# Designing an antibody Fv against a Vagococcus lutrae glutaredoxin family protein

Target, a glutaredoxin family protein from Vagococcus lutrae: MKIKLYTTDSICPKCKLTKRKLNDMQLNYLEIIATDEDKKLLKEKGFLEFPVIVLNDNWEESWSGYRVDKLNELKE

Starting Fv, numbered sequentially along each chain: VH: EVKLVESGGDLVKPGGSLKLSCAASGFELKNYYMSWVRQTPDKRLEWVATIKRKSGKTYYPDSVKGRFTISRDNAKNTLYLQMSSLKSEDTAMYYCARHLITARRTIYYWGQGTTVTVSS VL: DIELTQSPSSLTVTAGEKVTMSCKSSQSLYSSDKKINLLTWYQQKPGQPPKLLIYWASSRASGVPDRFTGSGSGRDFTLTISSVQAEDLAVYYCQNALSSTLTFGAGTKLELK

Co-folded model of the target and the binder:
């Protein structure tokens, strides 16, 4: 399973919480510090905050913010 | 585009065996929980098998445990259901099913089904 | 196993009417870890496979019209269609998503007249 995590260079408590949870679950992820182009794409898809999580390159199940309920579903 | 196409349904006699296939496209099977769910002639839905995405661990209800085996071939991107010791109550439309990731016991994509009839 | 009882078994309504149908579980479907109710609703139109409507009791799947509302908690769940349309002719099934043994209700058949 591929996990992409869009984050920001700014202070982002929810990004830190999400990374901590993924690390505690021993799940590998690719962190992408969002460029201006990425931020535009994310807004077009309706995401209004960081982090944004994309699974298997599938925007259908993507979410933004810190979602422990969704993160817990990723474990085997 | 996600597609699930079942095949291999047939008329078989009680005690017989049959292997169903589900060709998947638009995604990699190994990244999703996959299930077989059947619909009996009275339109009831019954879960019959699940395979987990990474470990490949399998789960079955007692009604088919020991008789049915779910498996996958990741190279062919194909899911299988091997059925043996078939009974009349196994008569149903069999659906291949892909679960949600973020609600792992909820099914999102269903194939069109393949019909198994177990009759003398 | 978790048993699901759906009622009524069938409904006949006029287009534009509000419809409610019930799914009652033999055990609570509330997950204290996740703080959600693990109940799923499917729609099956004639000649088609089932289609996901609602998961976690109240979350609509992608592309599902907002006239479909899931509600309830614990053991008692309701699917509501606020203004029934011709294309809503289907059987509606609930599913237990709490246990690894997936179980379905017997369905509620919605007919239009």
């Amino acid at each position: 399973m591929k996990i992409k995590l869009y984050t920001t260079d700014s202070i982002c408590p929810k990004c830190k919480l999400t990374k901590r949870k993924l690390n505690d679950m021993q799940l590998n992820y690719l962190e992408i510090i969002a460029t201006d182009e990425d931020k535009k794409l994310l807004k077009e898809k309706g995401f209004l905050e960081f982090p944004v999580i994309v699974l298997n390159d599938n925007w259908e199940e993507s979410w933004s913010g810190y979602r422990v309920d969704k993160l817990n579903e990723l474990k085997e | 585009e996600v597609k699930l196409v079942e095949s291999g349904g047939d008329l078989v006699k009680p005690g017989g065996s049959l292997k169903l296939s589900c060709a998947a496209s638009g995604f990699e099977l190994k990244n999703y929980y996959m299930s077989w769910v059947r619909q009996t002639p009275d339109k009831r839905l019954e879960w019959v098998a699940t395979i987990k995405r990474k470990s490949g661990k399998t789960y079955y209800p007692d009604s088919v445990k020991g008789r049915f085996t779910i498996s996958r071939d990741n190279a062919k991107n194909t899911l299988y259901l091997q059925m043996s010791s078939l009974k009349s109550e196994d008569t149903a439309m069999y659906y291949c099913a892909r679960h949600l990731i973020t609600a792992r016991r909820t099914i999102y994509y269903w194939g069109q089904g393949t019909t198994v009839t177990v009759s003398s | 196993d978790i048993e699901l009882t759906q009622s009524p078994s069938s409904l006949t309504v006029t287009a534009g009417e509000k419809v409610t149908m019930s799914c009652k579980s033999s055990q609570s479907l509330y997950s204290s870890d996740k703080k959600i109710n693990l109940l799923t609703w499917y729609q099956q139109k004639p000649g088609q496979p089932p289609k996901l409507l609602i998961y976690w009791a109240s979350s609509r799947a992608s592309g599902v019209p907002d006239r479909f509302t899931g509600s309830g908690s614990g053991r008692d769940f309701t699917l509501t269609i606020s203004s029934v349309q011709a294309e809503d002719l289907a059987v509606y099934y609930c599913q237990n998503a709490l246990s690894s043994t997936l179980t379905f209700g017997a369905g509620t058949k919605l007919e239009l007249k």

All structures and effects on binding described here are computed predictions, not measurements.

## Lysine in place of heavy-chain Arg53

With lysine in place of heavy-chain Arg53, the variant is predicted to bind far less strongly than its parent, the starting design. Arginine lies against target Met1 and hydrogen-bonds to the backbone of target Glu73 and Leu74, whereas the lysine variant cannot be placed reliably. Charge alone seems insufficient: a guanidinium group can bridge neighbouring carbonyls more readily than a single amine.

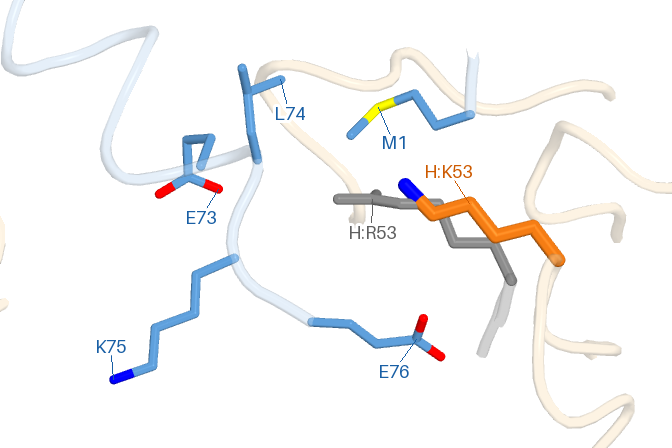
Lysine in place of heavy-chain Arg53 near target Met1, Glu73 and Leu74, with the old side chain gray, the new one orange and target residues blue. In every panel, a dashed line is a polar contact in that particular model; a bond that most other predictions lack is treated as absent in the text.

## Isoleucine in place of heavy-chain Ala103

According to the model, isoleucine in place of heavy-chain Ala103 sharply decreases binding. Alanine only grazes target Glu73, and the variant has no dependable binding geometry. There may be too little room here for a branched side chain.

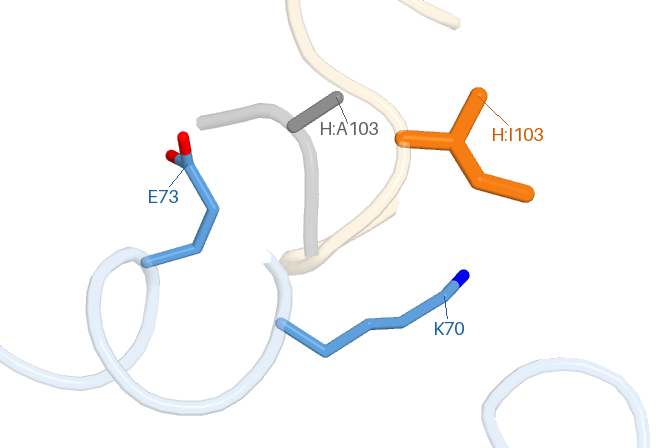
Isoleucine in place of heavy-chain Ala103, with target Lys70 and Glu73.

## Tyrosine and valine in place of heavy-chain Ile101 and Thr102

Tyrosine in place of heavy-chain Ile101, together with valine in place of Thr102, weakens the predicted interface. In the parent, Ile101 rests on target Leu55 and Glu61, and Thr102 on target Trp63 and Lys70. Both backbones hydrogen-bond to Glu61, as does the threonine hydroxyl. The variant's position is uncertain, and either the added bulk or the missing hydroxyl could be responsible.

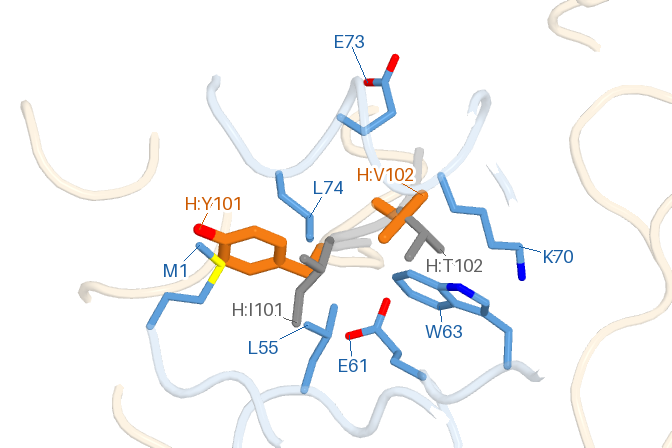
Tyrosine and valine in place of heavy-chain Ile101 and Thr102, with target residues including Leu55, Glu61, Trp63 and Lys70.

## Tryptophan in place of heavy-chain Asn31

The variant with tryptophan in place of heavy-chain Asn31 shows much better predicted binding and becomes the parent. In CDR-H1, asparagine touches target Asn56 and hydrogen-bonds to the backbone of target Met1. Tryptophan gives up that bond and packs against both residues, while heavy-chain Tyr109 gains packing on target Glu60. The broad indole surface is probably worth more than one exposed hydrogen bond.

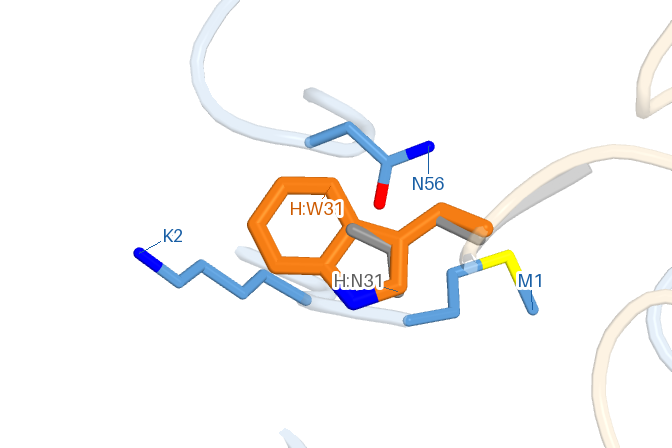
Tryptophan in place of heavy-chain Asn31, with target Met1, Lys2 and Asn56.

## Serine in place of heavy-chain Lys54, arginine in place of light-chain Trp56

With serine in place of heavy-chain Lys54 and arginine in place of light-chain Trp56, the variant is predicted to bind more strongly than the parent, and both mutations carry forward. Position 54 still contacts target Glu76 and now makes a backbone hydrogen bond to it, as does heavy-chain Arg53, which loses its bond to target Lys75.

Where tryptophan lay against target Asp69 and Lys70, arginine forms a salt bridge with Asp69 and hydrogen-bonds to its backbone, though it also approaches the like-charged target Arg67. The charge pairing is an attractive explanation, but neither mutation is tested alone.

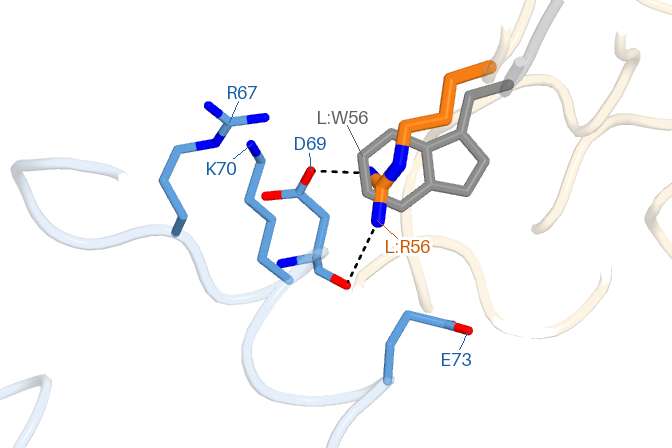
Arginine in place of light-chain Trp56, with target Arg67, Asp69, Lys70 and Glu73.

## Glycine in place of heavy-chain Ser55

The model has glycine in place of heavy-chain Ser55 greatly decreasing binding. Serine's backbone and side-chain hydrogen bonds to target Glu76 disappear. Neighbouring Ser54 also lets go of Glu76, and Arg53 loses its bond to target Leu74. Such spreading losses suggest that glycine loosens or reshapes CDR-H2.

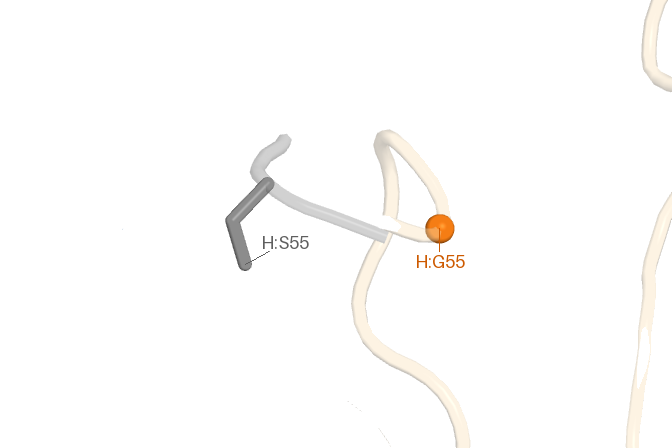
Glycine in place of heavy-chain Ser55, with the old binder laid onto the new pose and no target residue near enough to draw.

## Aspartate in place of heavy-chain Ser54

Aspartate in place of heavy-chain Ser54 weakens the modelled interface. It keeps serine's contacts with target Glu76 but sets one carboxylate beside another, which is probably repulsive. Further away, heavy-chain Arg98 loses its salt bridge to target Glu60, and Thr102 a hydrogen bond to target Glu61. New bonds from heavy-chain Arg104 and Tyr108 apparently do not compensate.

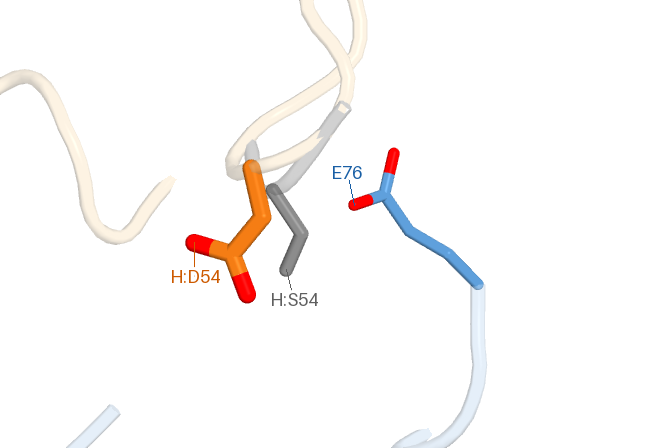
Aspartate in place of heavy-chain Ser54, with target Glu76.

## Histidine in place of heavy-chain Arg98

The variant with histidine in place of heavy-chain Arg98 shows far poorer predicted binding. The salt bridge from the base of CDR-H3 to target Glu60 is gone, along with heavy-chain Tyr109's hydrogen bond to that glutamate. Histidine makes no lasting contact, presumably because it is shorter and mostly neutral.

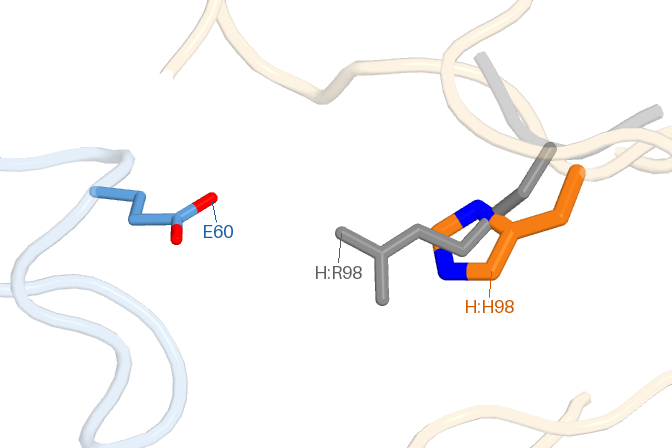
Histidine in place of heavy-chain Arg98, with target Glu60.

## Asparagine in place of heavy-chain Ser55

With asparagine in place of heavy-chain Ser55, the variant is expected to bind about as strongly as the parent, which is retained. Asparagine merely brushes target Glu76, so serine's hydrogen bonds appear dispensable. That makes disturbance of the loop the likelier reason for the glycine result.

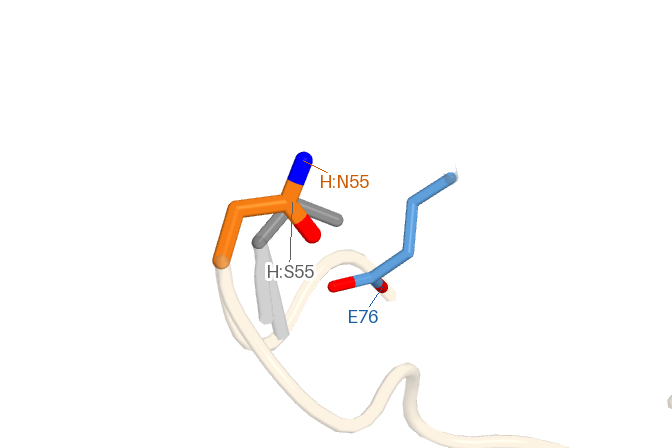
Asparagine in place of heavy-chain Ser55, with target Glu76.

## Methionine in place of heavy-chain Thr102

According to the model, methionine in place of heavy-chain Thr102 markedly decreases binding. It keeps threonine's packing and extends it to target Leu55, Glu61, Glu73 and Leu74, but the hydroxyl bond to Glu61 is lost. Heavy-chain Arg53 also loses its hydrogen bonds to target Glu73, Leu74 and Glu76. The longer side chain seems to buy its packing by disrupting these polar anchors.

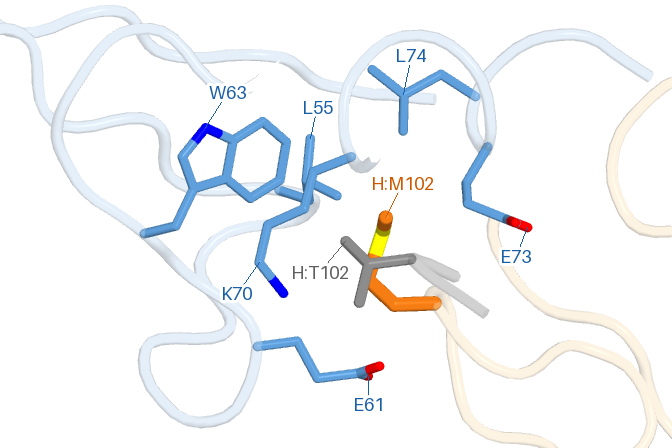
Methionine in place of heavy-chain Thr102, with target Leu55, Glu61, Trp63, Lys70, Glu73 and Leu74.

## Proline in place of heavy-chain Leu100

Proline in place of heavy-chain Leu100 severely weakens the predicted interface. Leucine packs against target Glu61, which proline hardly reaches. Heavy-chain Thr102 loses its hydrogen bonds to Glu61, and Arg98 its salt bridge to target Glu60. Proline's constrained backbone probably shifts CDR-H3, since Thr102 and Arg104 pick up contacts toward the target's C-terminus.

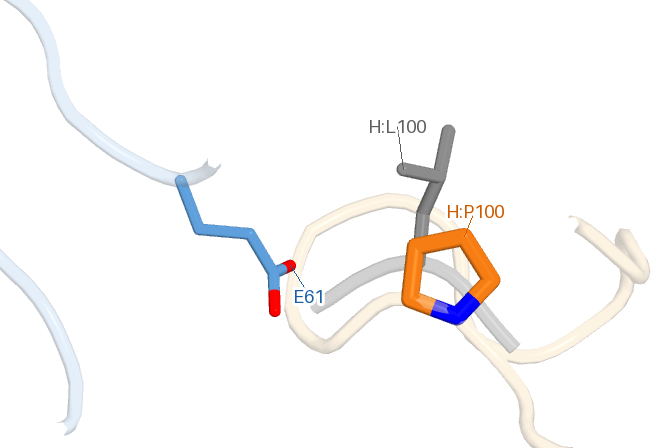
Proline in place of heavy-chain Leu100, with target Glu61.

## Arginine in place of heavy-chain Tyr108

The variant with arginine in place of heavy-chain Tyr108 shows essentially unchanged predicted binding and is not adopted. A glancing contact with target Glu60 becomes a salt bridge. Heavy-chain Arg98 already pairs with that glutamate, so a second positive charge may add little.

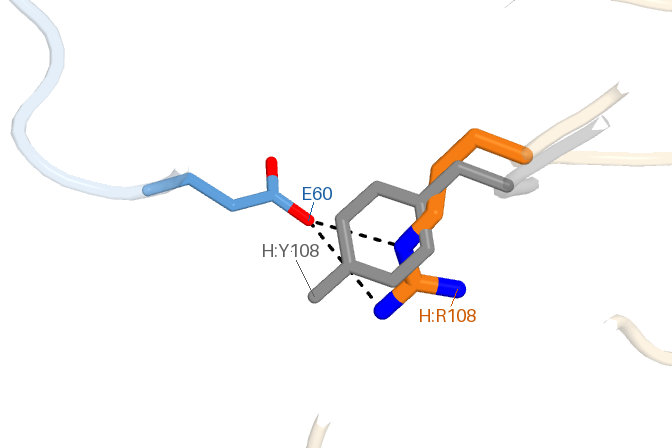
Arginine in place of heavy-chain Tyr108, with target Glu60.

## Methionine in place of heavy-chain Leu100

With methionine in place of heavy-chain Leu100, the variant is predicted to bind more strongly and becomes the parent. Both side chains pack against target Glu61. Heavy-chain Tyr108 now joins in, while Ser54 loses its packing on target Glu76. Flexible methionine may fit better along the glutamate's aliphatic stem, although the contacts do not clearly explain the gain.

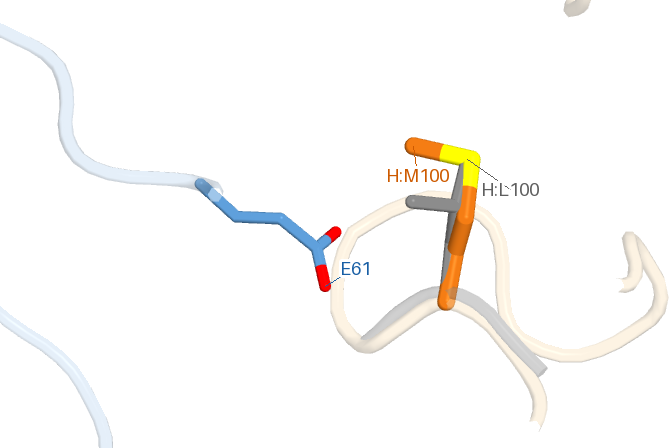
Methionine in place of heavy-chain Leu100, with target Glu61.

## Glycine in place of heavy-chain Arg105, lysine in place of light-chain Ile36

In the model, glycine in place of heavy-chain Arg105 with lysine in place of light-chain Ile36 leaves binding largely unaffected, and the parent stays. Neither original residue holds the target, nor does glycine, and lysine only skims target Asp69. Heavy-chain Arg104 exchanges one hydrogen bond to target Glu73 for another. Both mutated positions look peripheral.

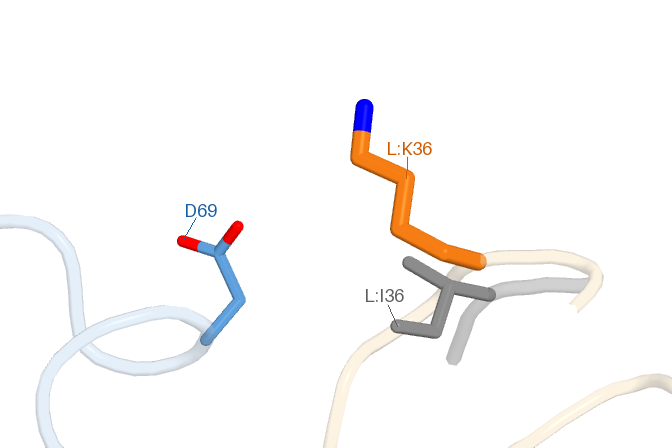
Lysine in place of light-chain Ile36, with target Asp69.

## Lysine and valine in place of heavy-chain Ser54 and Ile101

Lysine in place of heavy-chain Ser54, with valine in place of Ile101, leaves the predicted interface about as strong, and neither is kept. Lysine retains the backbone bond to target Glu76 and trades serine's side-chain bond for packing. Valine reproduces isoleucine's contacts with target Leu55 and Glu61. Tolerance of the restored lysine hints that light-chain Arg56 supplied the earlier gain, though the accompanying valine prevents a clean comparison.

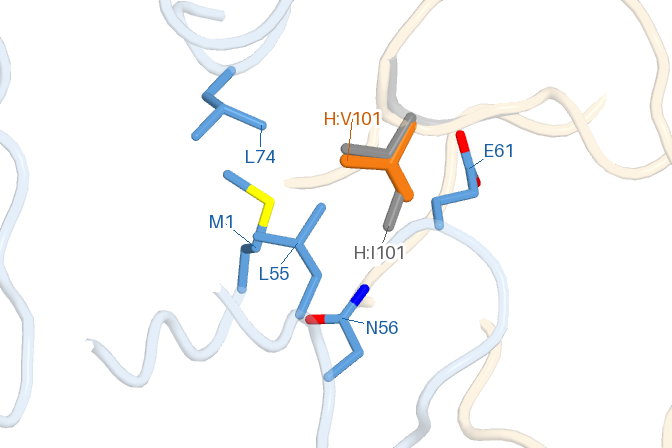
Valine in place of heavy-chain Ile101, with target residues including Leu55 and Glu61.

## Threonine in place of light-chain Ser99

The variant with threonine in place of light-chain Ser99 shows about the same predicted binding, so the parent stands. Neither residue makes sustained contact with the target from this CDR-L3 position.

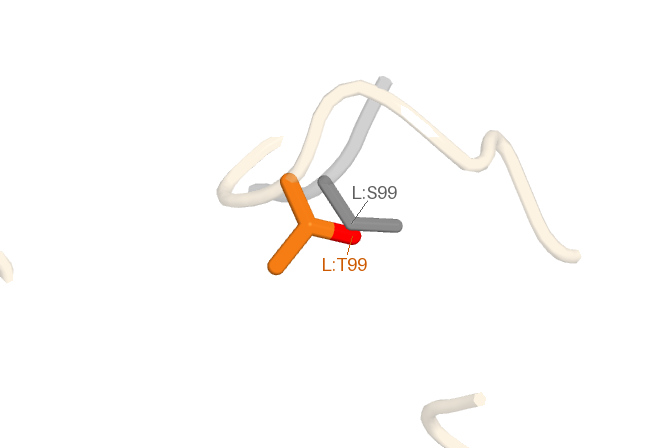
Threonine in place of light-chain Ser99, with no target residue near enough to draw.

## What this target wants from a binder

The best design carries heavy-chain Trp31, Ser54 and Met100 and light-chain Arg56. It has a confidently modelled interface and is predicted to bind far better than the starting Fv.

Its sequence: VH: EVKLVESGGDLVKPGGSLKLSCAASGFELKWYYMSWVRQTPDKRLEWVATIKRSSGKTYYPDSVKGRFTISRDNAKNTLYLQMSSLKSEDTAMYYCARHMITARRTIYYWGQGTTVTVSS VL: DIELTQSPSSLTVTAGEKVTMSCKSSQSLYSSDKKINLLTWYQQKPGQPPKLLIYRASSRASGVPDRFTGSGSGRDFTLTISSVQAEDLAVYYCQNALSSTLTFGAGTKLELK

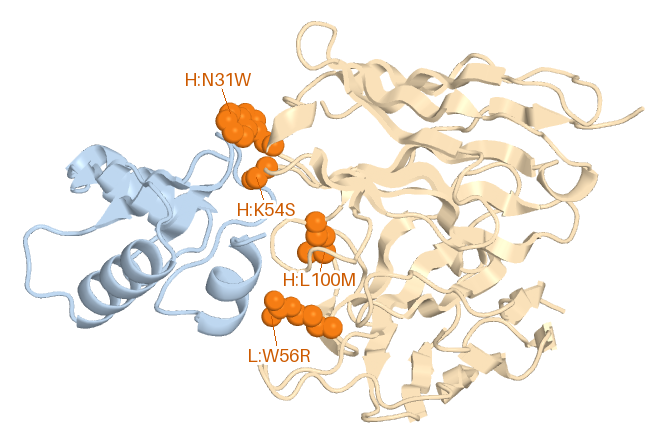
The final complex, with the target pale blue, the binder pale orange and side chains that differ from the start as orange spheres.

The predictions favor a binder that matches the target's acidic side chains while satisfying its exposed backbone. Heavy-chain Arg98 pairs with target Glu60, and heavy-chain Arg53 holds the backbone of target Glu73 and Leu74; neither tolerates the substitute tried. Light-chain Arg56 pairs with target Asp69. Heavy-chain Arg104 and light-chain Lys34 pair with target Glu73, though neither is mutated.

For packing on the heavy chain, the model favors a large aromatic at 31 over target Met1, Lys2 and Asn56, methionine at 100 against target Glu61, and isoleucine or valine at 101 against target Leu55. It prefers small, hydrogen-bonding threonine at 102 and alanine at 103. Near target Glu76, it accepts serine or lysine at 54 and serine or asparagine at 55.

The predictions argue against aspartate at heavy-chain 54, glycine at 55, proline at 100 and added bulk at 102 or 103. An extra salt bridge or wider packing need not help, especially if it costs the polar contacts already in place.